Shaping a minibinder against archaeal ribosomal protein uL23

The binder covers a mostly helical surface of the archaeal large ribosomal subunit protein uL23. Hydrophobic side chains from one helix and from both ends of the target chain form a patch, with acidic and basic residues alongside it. The binder, an 82-residue minibinder, meets this surface mainly through its first and third helices.

Target sequence: MVLKHVLPSEKATLMIDAENKLPFVVDLRANRAEIKREVEIVFETPVKSVRTMISSKGKKKAIIEFEDEGKAKEVGTSLGIL

Starting binder sequence: SERARKIAVAFLQANSLAEFIAFLRTMMPFTDEEQRYLRNLIGLARHRIADNPDDEDLVADGREMIAEVERLLAEDDAARNQ

Modelled complex:
């Protein structure tokens, strides 16, 4: 499993509402194709894009953009960060 | 569906495979759609193993998840075909 947990933050709330995006901490070894596949299967919803980066703490972060409007909010609510 | 969301949340938030399997047992019997969803989660584990064959811990973890979930699905199938 490549998804580790959602990143709750003020910036995450803004991403969800303004951009339909949801940030995750992911496995360091995961690439964007693996992350997209897991999100699409786990949440049963199409993913428009995945962007990855390494944080200053050495964690890999993924920004998931969903295809369907409002999906980031729905997922975020389900995971308890809203 | 609400049940599918509960399975997805448990998959991401469980602290161990045993905790996830225990949760799945509380939701049995599964619908055909839910069985398909669980088989897709197994498929993720298979892809991960295929992409990382030399990572012994990852391979072992993936194999254990596949085995436990397949056993659960077989138990569910047997109960439904009585």
């Amino acid at each position: 499993m490549v998804l580790k947990h959602v990143l709750p933050s003020e910036k995450a709330t803004l991403m969800i509402d303004a951009e339909n995006k949801l940030p995750f901490v992911v496995d360091l070894r995961a690439n964007r194709a693996e992350i997209k596949r897991e999100v699409e299967i786990v949440f049963e919803t199409p993913v428009k894009s995945v962007r990855t980066m390494i944080s200053s703490k050495g964690k890999k972060k993924a920004i998931i953009e969903f295809e369907d409007e409002g999906k980031a909010k729905e997922v975020g609510t389900s995971l308890g960060i809203l | 569906s609400e049940r599918a969301r509960k399975i997805a949340v448990a998959f991401l938030q469980a602290n161990s495979l045993a905790e996830f399997i225990a949760f799945l047992r509380t939701m049995m019997p599964f619908t055909d759609e839910e069985q398909r969803y669980l088989r897709n989660l197994i498929g993720l584990a298979r892809h991960r193993i295929a992409d990382n064959p030399d990572d012994e811990d990852l391979v072992a973890d993936g194999r254990e998840m596949i085995a436990e979930v397949e056993r659960l699905l077989a138990e569910d199938d047997a109960a439904r075909n009585q």

All structures and outcomes here are computed predictions, and none has been tested in the laboratory. Each step makes a swap in the best design so far and is judged against that design.

1. What happens with D51E, which lengthens an acidic side chain in the binder's third helix? Prediction: predicted binding is reduced, and Asp51 stays. The aspartate lies near target Glu34, which shares its negative charge. Glutamate keeps that charge and might bring it closer, but the variant cannot be placed with confidence, so this explanation is tentative.

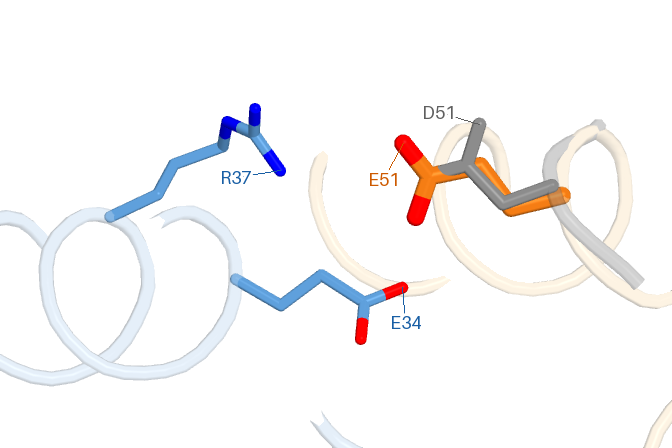
The D51E swap with target Glu34 and Arg37, showing the old side chain in gray, the new one in orange and target residues in blue. The close-ups each come from a single predicted structure, whose polar contacts are dashed; the text follows the consensus of the predictions, so the two can differ.

2. How does the design respond to A4V, which puts a branched side chain early in the first helix? Prediction: the variant is superior by the score, and Val4 is carried forward. Alanine and valine both only graze target Glu44, so the contacts do not explain the gain.

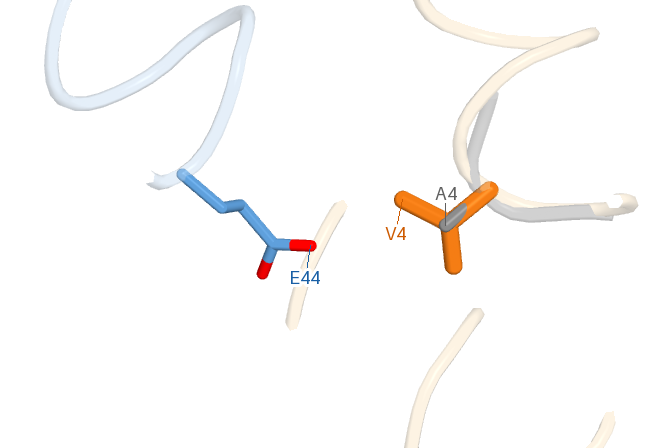
The A4V swap with target Glu44.

3. What about A8L, a larger hydrophobic residue one turn along the same helix? Prediction: predicted binding is greatly reduced, so Ala8 is kept. The alanine's methyl group rests against target Val42, whereas the leucine variant has no reliable modelled arrangement. An alanine at an interface often marks a place where the two proteins come very close, and leucine probably needs more room than this spot offers.

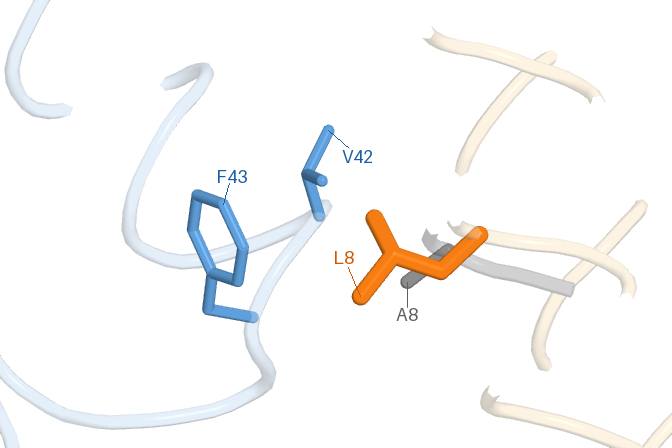
The A8L swap with target Val42 and Phe43.

4. What does V4I do by adding one more carbon at binder position 4? Prediction: predicted binding is improved, and Ile4 joins the best design so far. Like valine, isoleucine only brushes target Glu44. The ranking rises with hydrophobic size from alanine to valine to isoleucine, although no new contact accounts for the trend.

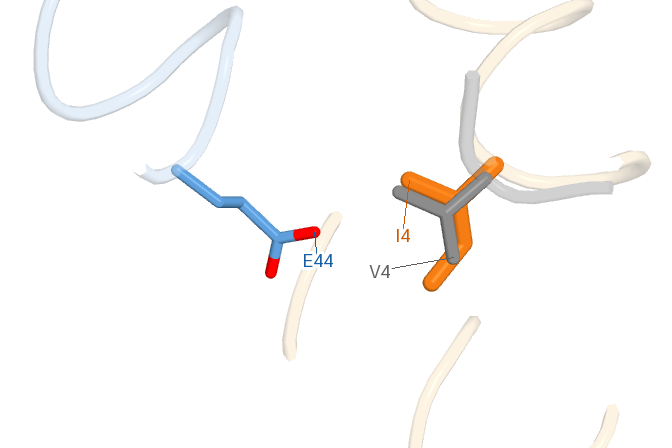
The V4I swap with target Glu44.

5. What follows from E33R, a charge reversal in the third helix? Prediction: the design is superior by the score, and Arg33 is retained. Binder Glu33 sits near target Glu44, one negative charge beside another, while arginine forms a salt bridge with that same residue. Turning a repulsion into an attraction is the likely source of the gain.

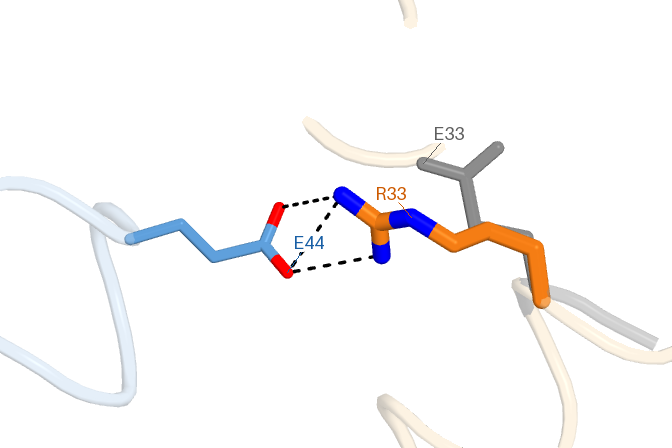
The E33R swap with target Glu44.

6. How does Y37F fare, removing the hydroxyl from a third-helix tyrosine? Prediction: it is far inferior by the score, and Tyr37 stays. Tyrosine lies against target Val42 and Glu44 and hydrogen-bonds to the backbone of Val42. Phenylalanine preserves the packing but cannot make the bond, and binder Leu41 also loses its contact with Val42. This suggests that the hydroxyl helps hold the neighbouring stretch of helix in place.

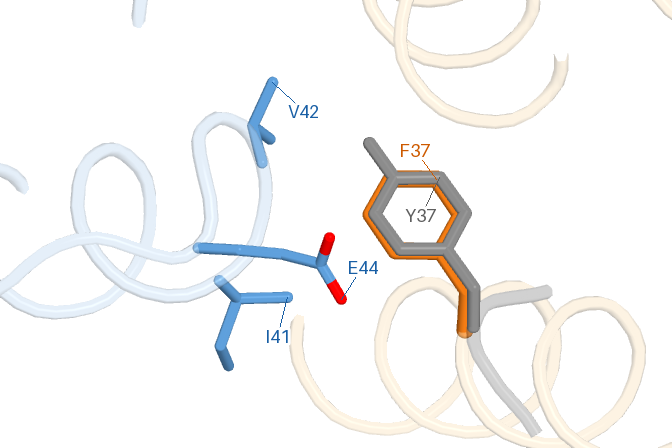
The Y37F swap with target Ile41, Val42 and Glu44.

7. What is the effect of Q13F, which trades an amide for an aromatic ring in the first helix? Prediction: predicted binding is reduced, so Gln13 remains. Glutamine hydrogen-bonds to the backbone of target Leu79, while phenylalanine simply leans on that residue. Elsewhere, binder Ala8 and Leu41 lose contact with target Val42, and binder Val9 with target Ser78. The missing bond and the added bulk may both disturb how the binder sits.

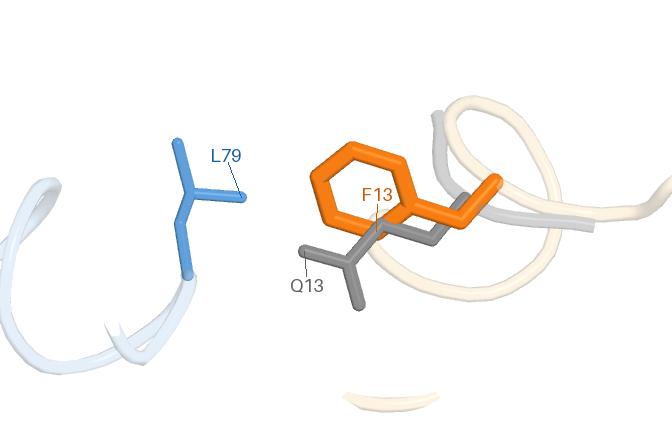
The Q13F swap with target Leu79.

8. What comes of L44V, which shortens a hydrophobic side chain in the third helix? Prediction: the variant is inferior by the score, and Leu44 is kept. Leucine spans target Arg37, Glu38 and Ile41, whereas valine no longer reaches Arg37. Charged residues have hydrocarbon stems that offer a packing surface, and leucine's length seems to make better use of them.

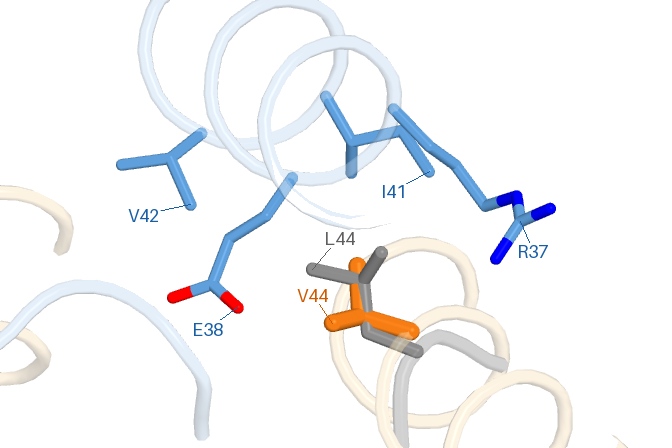
The L44V swap with target Arg37, Glu38, Ile41 and Val42.

9. Does D51H, replacing the acid at binder position 51 with histidine, make a difference? Prediction: predicted binding is essentially unchanged, and the best design so far keeps Asp51. Histidine removes the like-charge pairing with target Glu34 but finds no consistent contact of its own. Relieving this repulsion appears to be worth little, in contrast to step 5, where a salt bridge takes its place.

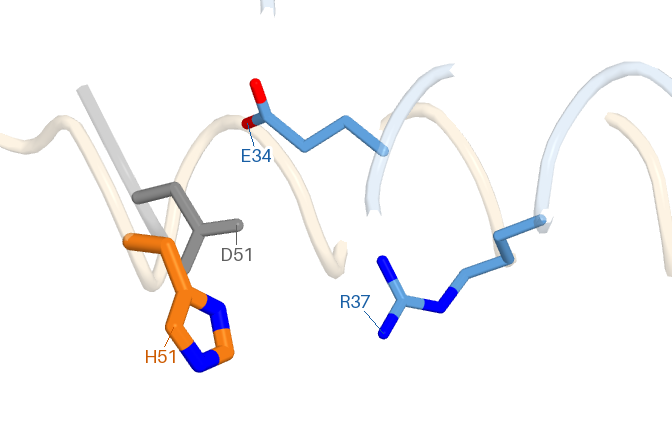
The D51H swap with target Glu34 and Arg37.

10. How does L41M, exchanging a branched side chain for a flexible one in the third helix, affect the design? Prediction: predicted binding is reduced, leaving Leu41 in place. Leucine sits against target Val42, while methionine only skims target Ile41, and binder Leu12 loses its own contact with Val42. Both side chains are hydrophobic, so shape is probably what separates them.

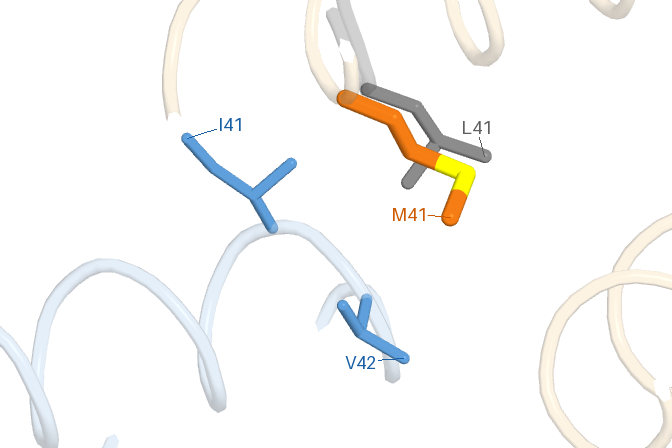
The L41M swap with target Ile41 and Val42.

11. What happens when Y37S puts a small hydroxyl-bearing residue at binder position 37? Prediction: predicted binding is sharply reduced, and the swap is dropped. The variant has no dependable placement, so its contacts cannot be read. Serine is presumably too short to reproduce either tyrosine's bond to the backbone of target Val42 or its packing against Val42 and Glu44.

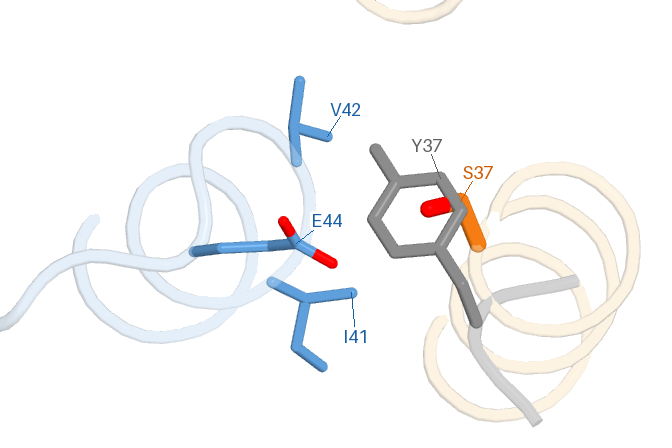
The Y37S swap with target Ile41, Val42 and Glu44.

12. What comes of L12V, which shortens a hydrophobic side chain in the first helix? Prediction: predicted binding is improved, and Val12 is carried forward. Leucine touches target Met1, Leu3, Val42 and Phe43. Valine keeps only Phe43 of these and adds Leu79. The smaller residue may let the helix settle more comfortably toward Leu79, a reminder that touching more residues need not mean a better fit.

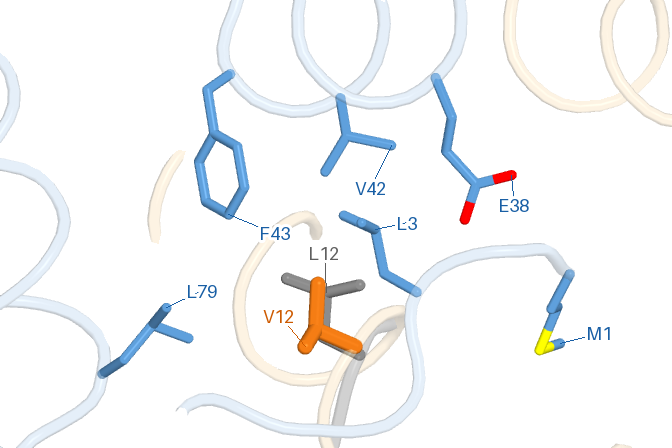
The L12V swap with target Met1, Leu3, Glu38, Val42, Phe43 and Leu79.

13. How does R48Y fare, replacing a positive charge in the third helix with an aromatic ring? Prediction: it is inferior by the score, so Arg48 stays. Arginine rests on target Val2 and forms salt bridges with Asp27 and Glu34. Tyrosine contacts target Met1, Val2, Glu34 and Glu38, and hydrogen-bonds to Glu38 and the backbone of Glu34. Binder Arg5 also gains a salt bridge with target Glu74. These additions apparently fail to make up for losing a positive charge between acidic residues.

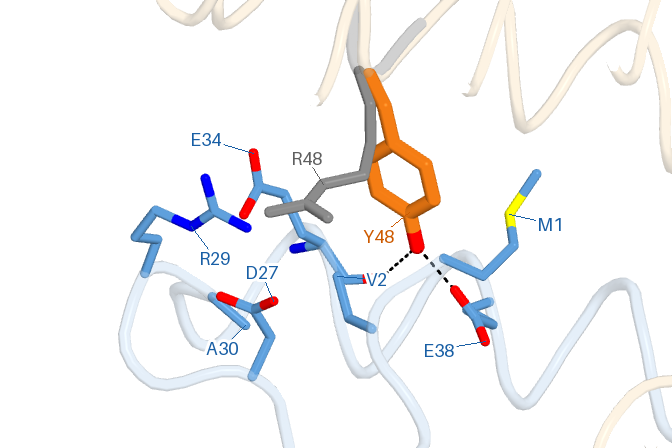
The R48Y swap with target residues including Met1, Val2, Asp27, Glu34 and Glu38.

14. What does Q13E do, turning the amide at binder position 13 into an acid of similar size? Prediction: predicted binding is reduced, and Gln13 is kept. Both residues lie against target Leu79, but glutamate loses the hydrogen bond to its backbone. A salt bridge gained between binder Arg5 and target Glu74 does not rescue the variant. Neither charged glutamate nor phenylalanine has a side-chain hydrogen-bond donor, which may explain why both trail glutamine.

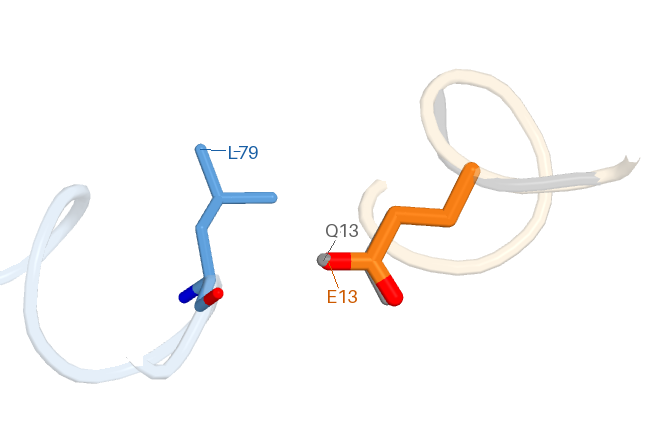
The Q13E swap with target Leu79.

15. What is the result of Y37E, an acidic residue at binder position 37? Prediction: the variant is far inferior by the score, and Tyr37 remains. Its position on the target is uncertain. Glutamate lacks both the ring and the donor that tyrosine presents to target Val42, and its charge could be repelled by target Glu44.

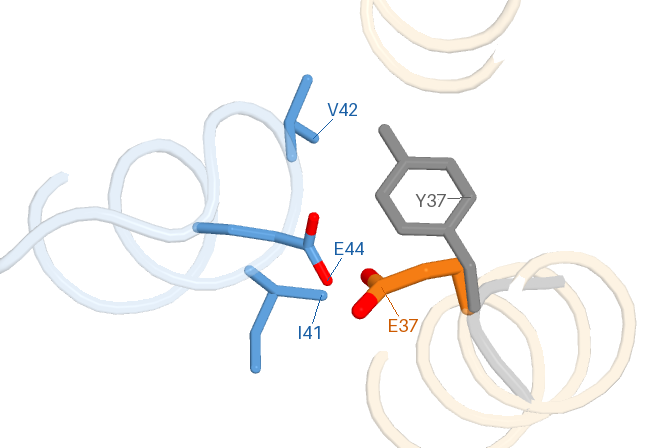
The Y37E variant laid onto the earlier design's pose, with target Ile41, Val42 and Glu44.

16. And what of Y37N, a neutral amide at the same position? Prediction: predicted binding is greatly reduced, so tyrosine is retained. Asparagine touches target Glu44 and hydrogen-bonds to it and to the backbone of target Ile41, but gives up both the bond and the packing with Val42. Around it, binder Ile4 gains contact with target Glu44, and binder Asn40 and Leu41 with target Ile41. Meanwhile binder Leu41 leaves target Val42, His47 stops packing against target Arg37, and Asn52 loses its hydrogen bond to target Glu34. The shorter side chain seems to find its partners at the cost of shifting the helix.

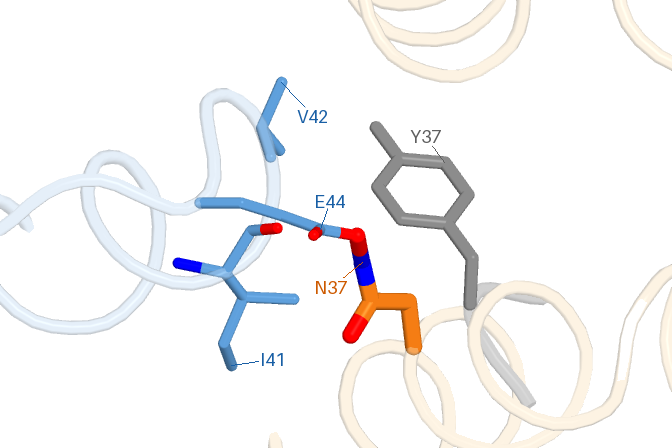
The Y37N swap with target Ile41, Val42 and Glu44.

The best design overall is the one from step 12, which differs from the start by A4I+L12V+E33R. It is far superior to the starting design by the score, and its interface is predicted with confidence.

Final binder sequence: SERIRKIAVAFVQANSLAEFIAFLRTMMPFTDREQRYLRNLIGLARHRIADNPDDEDLVADGREMIAEVERLLAEDDAARNQ

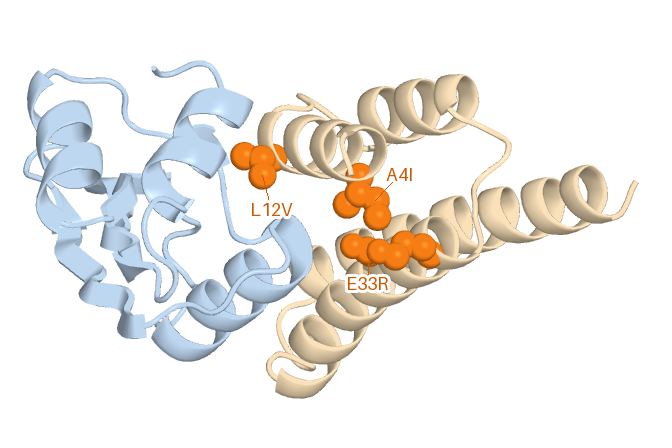
The whole final complex, with the target in pale blue, the binder in pale orange and the side chains that differ from the start as orange spheres.

Against this target, the predictions favor a closely fitted hydrophobic face held by hydrogen bonds to the target's backbone. Binder position 37 wants tyrosine, whose ring and hydroxyl both engage target Val42, and position 13 wants a donor such as glutamine for target Leu79. Along the first helix, compact residues suit the patch around target Val42 and Phe43, with alanine at 8 and valine at 12 each preferred to leucine. Isoleucine does best among the residues tried at 4, for reasons the contacts leave open. Along the third helix, leucine is preferred at both 41 and 44.

Around this face, the predictions favor arginines that meet the target's acids, with binder Arg33 facing Glu44 and Arg48 bridging Asp27 and Glu34. They weigh against added bulk at binder position 8, methionine at 41, a shorter side chain at 44, a longer acid at 51, and giving up the backbone hydrogen bonds or the Arg48 salt bridges, even when new contacts appear in exchange.